# Side-chain swaps in a minibinder against a DUF922 domain-containing protein

The target, a DUF922 domain-containing protein from Rhodobacterales, had the sequence: MPVSLTVKTVVYDTYSVSGKTLPDIAKSIKKSGPKDPNDNKKVAFLTTTELECLTAKGKYVADGKPKIDKKTGWFEVTAKVSALKLNLHTTVKCPKRSVSGLSPRALIEWYRFYACCLAHEAQHLDKAKKECDKIAKELDKLKGKGLADTEADALKMAREDLMREINNHIFVDRDRLNEVHRKFDRSSHHGEKKGALLDTSVG

The starting binder, 81 residues long, had the sequence: MRRRLRFLVRHLFRHLKREAREEVGGSVSEEVRERVFEDIREILDSAKDSEDLLKKFREAKEIVREVAKLALAAAERRRRR

The site centred on a target helix running through Pro104, Tyr111 and Leu118, flanked by strands bearing Tyr12 and Arg97. The binder met it with its second and third helices. Below, swapped residues always belong to the binder, and the residues they touch to the target. Every structure, gain, loss and tie reported here was computed rather than measured.

## Trial 1: Ser29→Pro, Val36→Met and Ile43→Val

Ser29, in a loop, touched Tyr12. On the second helix, Val36 met Tyr111, and Ile43 met Pro104 and Leu107. In this variant, the predicted interaction was strengthened, making it the running best. Pro29 additionally reached Leu118, Met36 added a backbone hydrogen bond to Tyr111, and Val43 retained only Pro104. Proline may have stiffened the loop, but no swap could be credited individually.

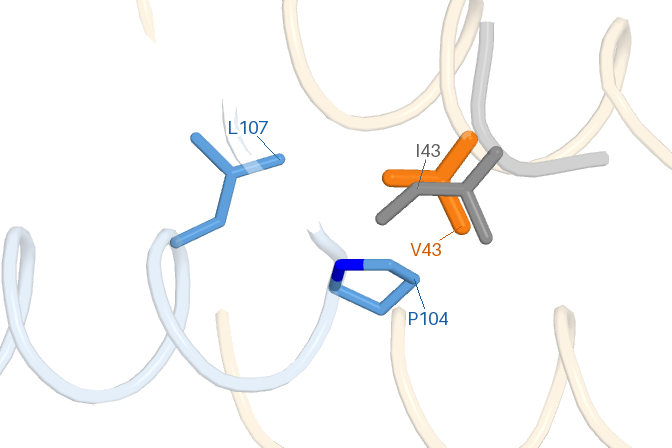
Ile43→Val beside Pro104 and Leu107, with the old side chain gray, the new one orange and target residues blue. These views use one predicted model apiece and draw its polar contacts as dashes; the text follows the consensus of the predictions, so the two can differ.

## Trial 2: Val32→Tyr and Arg35→Met

On the second helix, Val32 rested against Tyr114, while Arg35 hydrogen-bonded to the backbone of Arg97 despite their like charges. With both swaps in place, predicted binding fell. Tyr32 extended to Tyr12, Cys94 and Leu118, and Met35 turned to Tyr111 and Tyr114. The wider contact perhaps failed to repay the lost bond to Arg97.

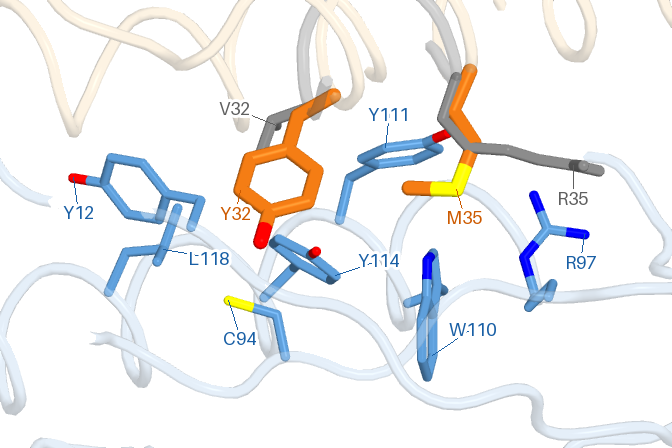
Val32→Tyr and Arg35→Met amid Tyr12, Arg97, Tyr111 and Tyr114.

## Trial 3: Glu62→Trp

Glu62, on the third helix, lay against Ile108. Relative to the running best, tryptophan made the predicted interaction much weaker. No reliable binding arrangement emerged, possibly because an acid suited the nearby target Arg105 better than a bulky ring.

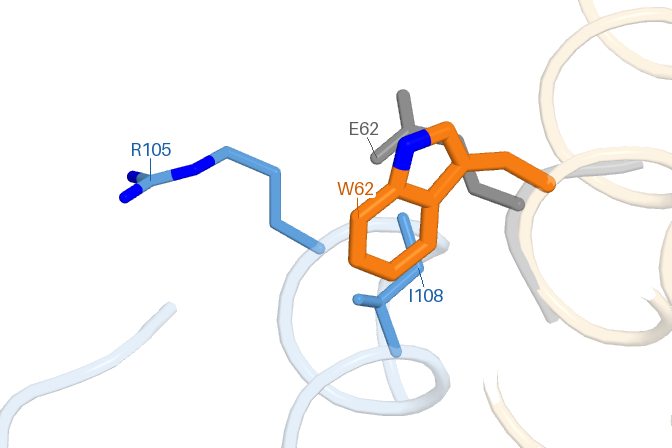
Glu62→Trp with Arg105 and Ile108.

## Trial 4: Glu66→Asp

Glu66, a turn further along, touched Tyr111 and Arg112. The prediction gave the running best a large advantage over this variant. Asp66 kept both partners, although the binder lost Glu42's hydrogen bond to Ser100 and Arg81's salt bridge to Asp126. Because the charge was unchanged, side-chain length or aspartate's poorer helix propensity may have mattered.

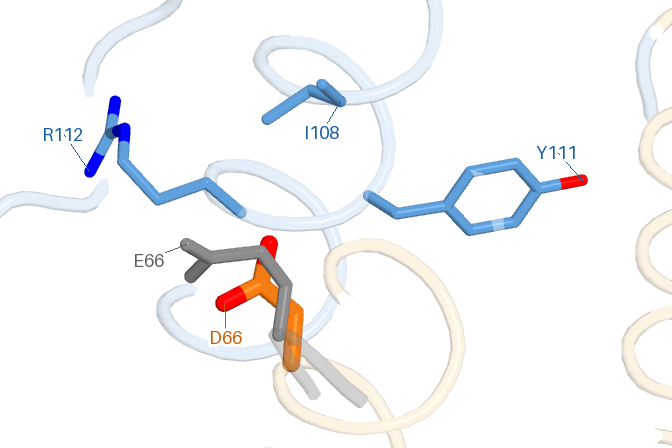
Glu66→Asp beside Ile108, Tyr111 and Arg112.

## Trial 5: Glu31→Asp and Met36→Phe

Glu31, early in the second helix, grazed Thr14, and Met36 lay against Tyr111. In a word, the predicted result was worse. Asp31 hydrogen-bonded to Thr14 and touched Lys96, but Phe36 lacked methionine's backbone bond to Tyr111. A rigid ring may have fitted less readily than a flexible chain.

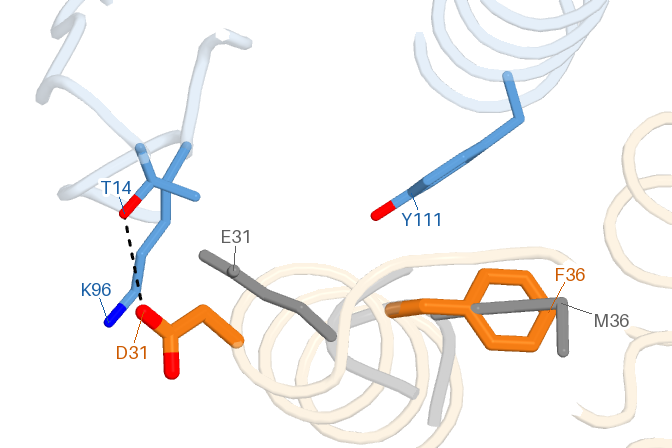
Glu31→Asp and Met36→Phe with Thr14, Lys96 and Tyr111.

## Trial 6: Val32→Arg and Asp39→Met

Val32 touched Tyr114. Asp39, on the same helix, formed a salt bridge with Arg97, hydrogen-bonded to Tyr111 and contacted Leu107. In this variant, the computed interaction was greatly weakened, and its placement was uncertain. Removing the acid or putting a charge in a hydrophobic contact could each have been responsible.

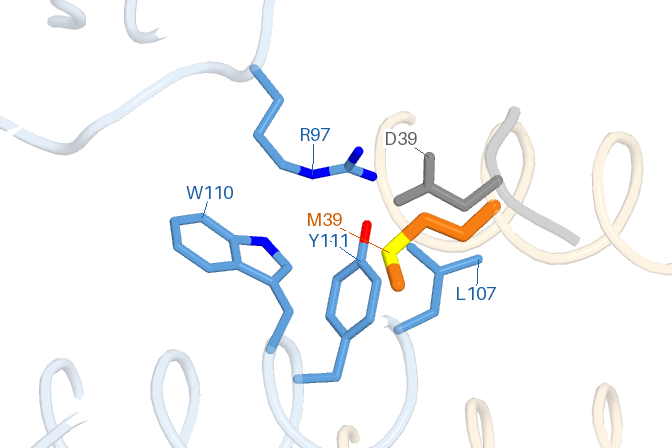
Asp39→Met, overlaid on the earlier pose, with Arg97, Leu107 and Tyr111.

## Trial 7: Glu59→Asn and Arg77→Tyr

On the third helix, Glu59 touched Pro104 and Arg77 paired with Asp126. With these swaps in place, expected binding dropped. Both partners remained in contact, but tyrosine could not form the salt bridge, a plausible cause of the decline.

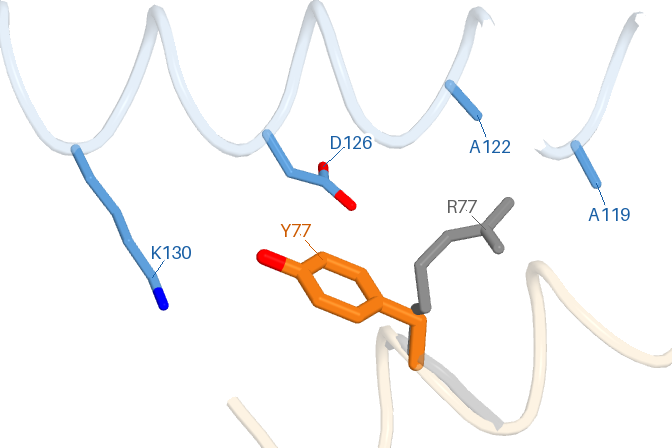
Arg77→Tyr near Ala119, Ala122, Asp126 and Lys130.

## Trial 8: Glu31→Ser and Met36→Phe

Glu31 brushed Thr14, and Met36 engaged Tyr111. Relative to the running best, the pair made the modelled interaction much weaker. Ser31 touched Lys96, and Phe36 again lacked the backbone bond. The steeper fall than in trial 5 suggested that an acid at position 31 was useful beside the target's lysine.

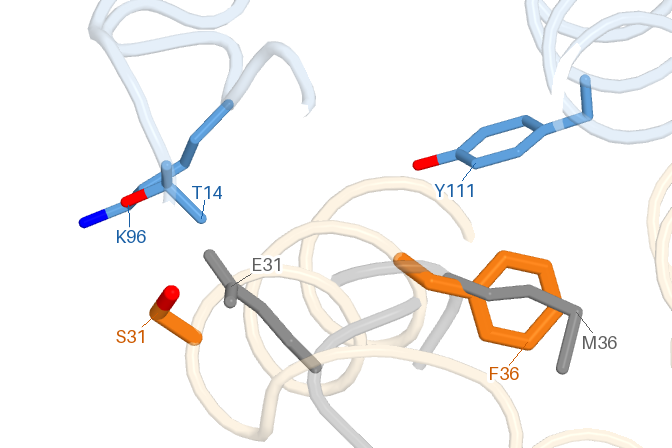
Glu31→Ser and Met36→Phe with Thr14, Lys96 and Tyr111.

## Trial 9: Asp39→Asn, Glu66→Leu and Leu70→Val

Asp39 bonded to Arg97 and Tyr111, Glu66 met Tyr111 and Arg112, and Leu70, on the third helix, lay against Leu118 and Ala119. The computed advantage went to the running best by a wide margin. The binder adopted another pose, in which none of the new residues held a persistent contact. Losing two acids and shortening a hydrophobic side chain may have removed too much support.

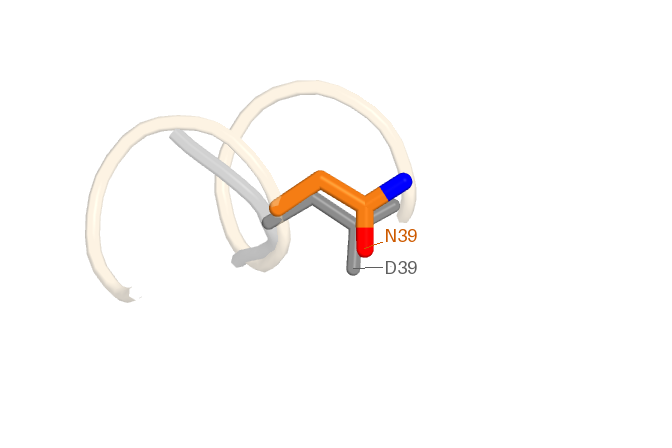
Asp39→Asn, with the old binder overlaid on the new pose and no target residue close enough to draw.

## Trial 10: Val32→Ile

Val32 sat against Tyr114. The one-word verdict of the prediction was better, and this variant became the running best. Ile32 kept that partner, while binder Leu70 gained contact with Ala115. One extra carbon probably filled the space more fully while preserving valine's branching.

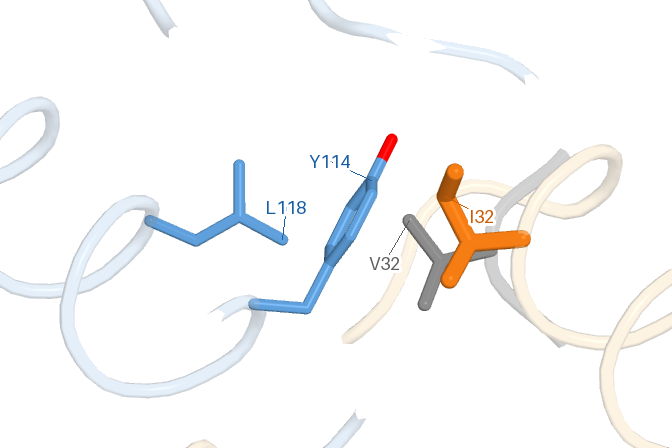
Val32→Ile beside Tyr114 and Leu118.

## Trial 11: Ile32→Leu, Met36→Val and Glu62→Lys

Ile32 touched Tyr114 and Met36 touched Tyr111, while Glu62, against Ile108, now formed a salt bridge with Arg105. In this variant, the predicted interaction was sharply weakened. Hydrophobic contacts persisted at all three positions, but the salt bridge and Met36's backbone bond disappeared. Repulsion between lysine and Arg105 may have contributed.

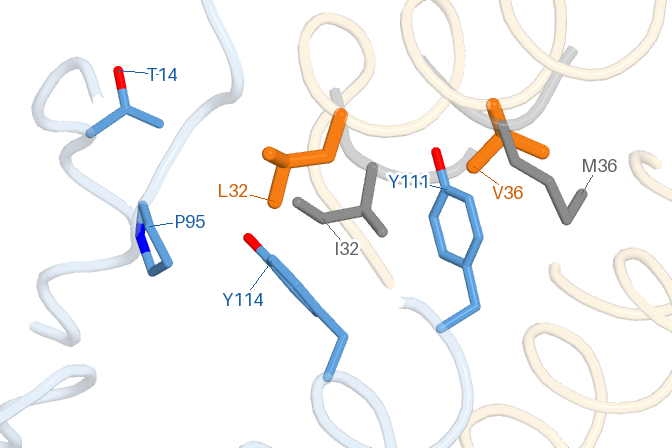
Ile32→Leu and Met36→Val with Thr14, Pro95, Tyr111 and Tyr114.

## Trial 12: Met36→Lys, Glu62→Leu and Arg77→Lys

Met36 lay on Tyr111, while Glu62 and Arg77 paired with Arg105 and Asp126, respectively. With these swaps in place, computed binding fell steeply. The variant could not be placed reliably, leaving the cause unresolved, although leucine could not have maintained a salt bridge.

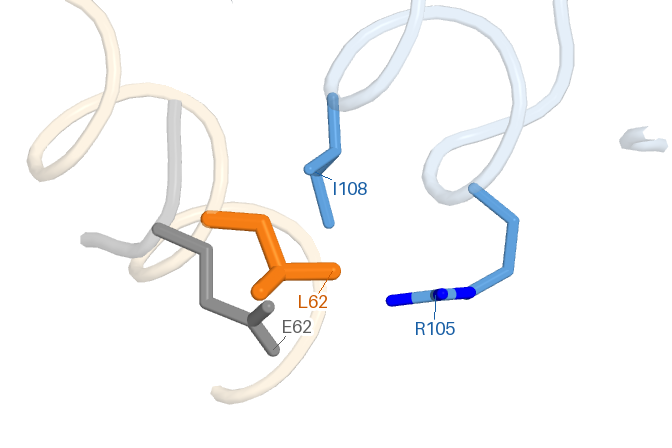
Glu62→Leu, overlaid on the earlier pose, with Arg105 and Ile108.

## Trial 13: Val28→Leu and Lys56→Met

Val28, in the loop, had no lasting target contact, and Lys56, on the third helix, touched Pro104. Relative to the running best, the pair made the predicted interaction stronger, and both swaps were carried forward. Leu28 only grazed Tyr114 and Leu118, and Met56 only brushed Pro104. The benefit may have been indirect, since binder Glu31 gained a hydrogen bond to Thr14 and binder Ile32 reached Lys96.

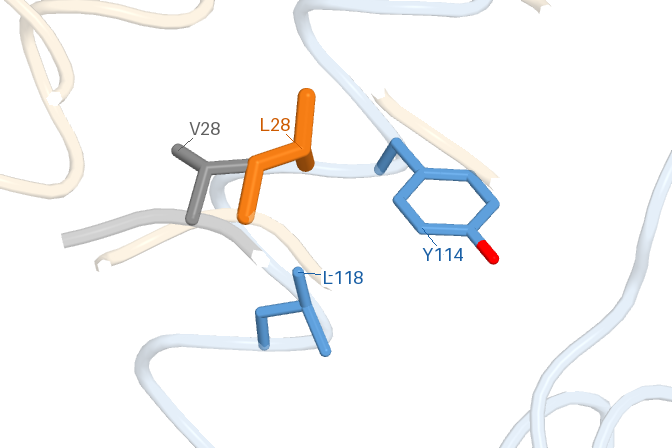
Val28→Leu near Tyr114 and Leu118.

## Trial 14: Ile32→Met, Glu42→Asp and Glu66→Arg

Ile32 contacted Lys96 and Tyr114, Glu42 on the second helix hydrogen-bonded to Ser100, and Glu66 touched Arg112. In predicted binding, the running best held a large advantage. Met32 added Thr14, but Asp42 and Arg66 scarcely reached the target, and binder Glu62 lost its salt bridge. A shortened acid and a positive charge near Arg112 were both plausible liabilities.

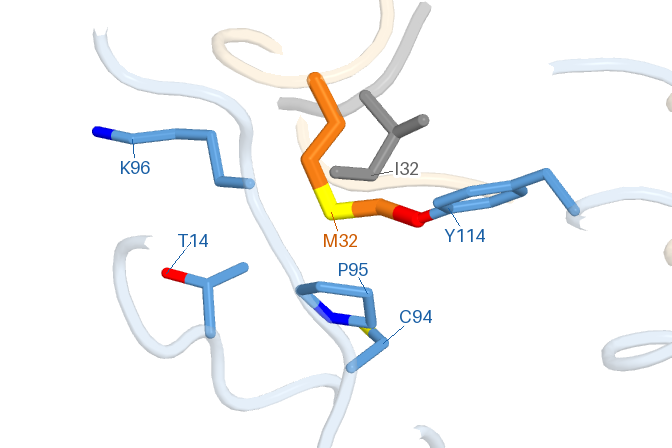
Ile32→Met among Thr14, Lys96 and Tyr114.

## Trial 15: Leu70→Ala

Leu70 covered Leu118 and Ala119. The computed outcome was, in short, far worse. Ala70 touched only Ala115, suggesting that this hydrophobic patch required a longer side chain, consistent with the valine result in trial 9.

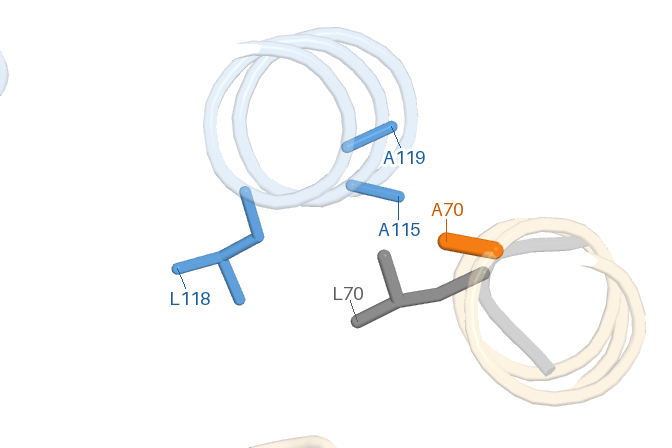
Leu70→Ala facing Ala115, Leu118 and Ala119.

## Trial 16: Leu28→Arg, Met56→Thr and Glu62→Asp

Leu28 lightly touched Tyr114 and Leu118, Met56 grazed Pro104, and Glu62 engaged Arg105 and Ile108. In this variant, the expected interaction was greatly weakened. No dependable pose was found. Aspartate may have been too short to replace glutamate, though the other swaps could equally have been responsible.

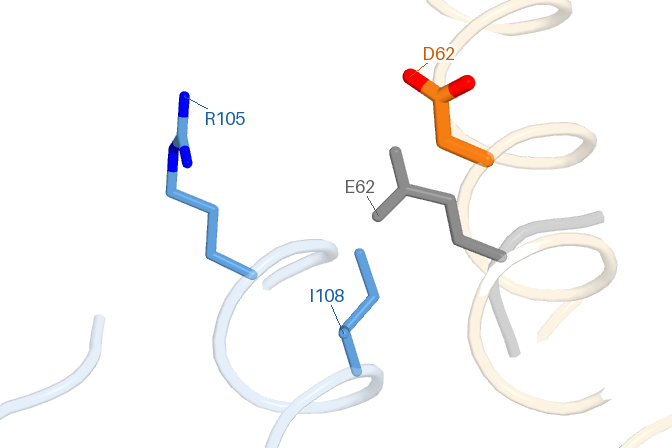
Glu62→Asp, overlaid on the earlier pose, with Arg105 and Ile108.

## Trial 17: Arg35→Lys and Ile63→Leu

Arg35 hydrogen-bonded to Ser100 near Arg97, and Ile63, on the third helix, touched Leu107, Ile108 and Tyr111. With both swaps in place, predicted binding stayed about level, and neither was kept. Lys35 lost the hydrogen bond but lay against Arg97, while Leu63 gave up Ile108. Conserved charge and hydrophobicity apparently sufficed.

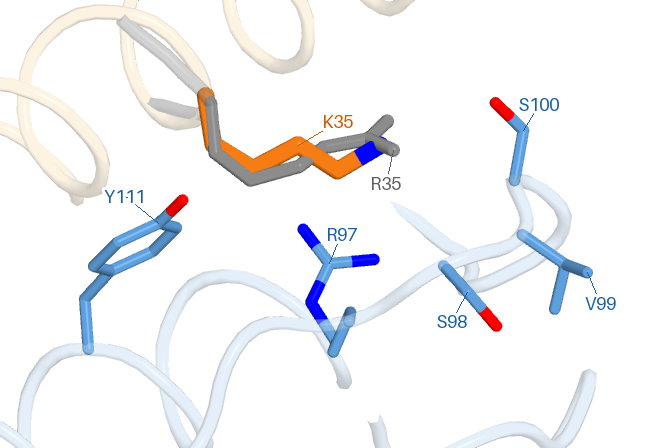
Arg35→Lys near Arg97, Ser100 and Tyr111.

## Trial 18: Leu72→Arg

Leu72, on the third helix, made no sustained target contact. Relative to the running best, arginine made the modelled interaction neither appreciably stronger nor weaker, and it was not retained. Arg72 also stayed clear of the target, which probably explained the tolerance.

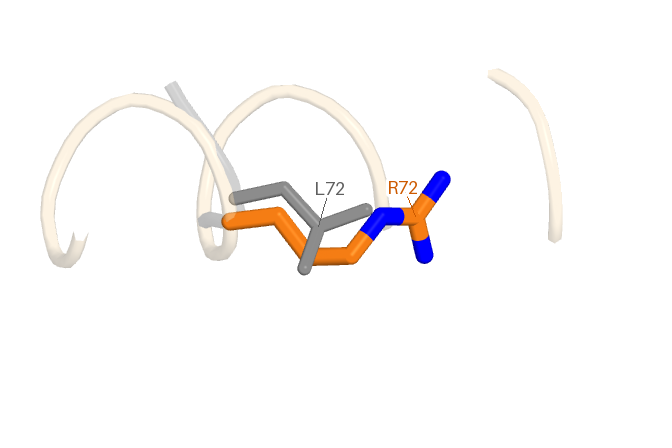
Leu72→Arg, with no target residue close enough to draw.

## The resulting design

The overall best came from trial 13 and combined Val28→Leu, Ser29→Pro, Val32→Ile, Val36→Met, Ile43→Val and Lys56→Met. It was predicted to bind far better than the starting design, with a confidently modelled interface.

Its sequence was: MRRRLRFLVRHLFRHLKREAREEVGGSLPEEIRERMFEDIREVLDSAKDSEDLLKMFREAKEIVREVAKLALAAAERRRRR

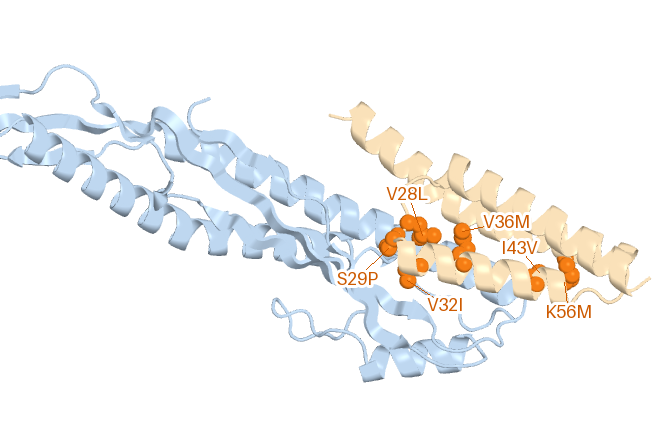
The final complex, with the target pale blue, the binder pale orange and side chains differing from the start as orange spheres.

## What the target wants from a binder

The predictions favored aliphatic side chains along the target helix. Isoleucine at binder position 32, against Tyr114, and leucine at 70, against Leu118 and Ala119, had support from single swaps. Met36, Ile63 and Val67 surrounded Tyr111, while Pro29 and Val43 covered Tyr12 and Pro104.

Around this core, they favored binder acids facing the target's basic residues: Glu31 at Lys96, Asp39 at Arg97, Glu62 at Arg105 and Glu66 at Arg112. Binder Glu42 bonded to Ser100, and Arg77 and Arg81 paired with Asp126. Among these polar positions, only 62 and 66 were tested alone.

The predictions argued most directly against tryptophan at 62, aspartate at 66 and alanine at 70. Aromatic rings at 32, 36 and 77, and loss of the acid at 39, were disfavored in combination with other swaps. Conservative changes at 35 and 63, made together, and arginine at the non-contacting position 72 were tolerated.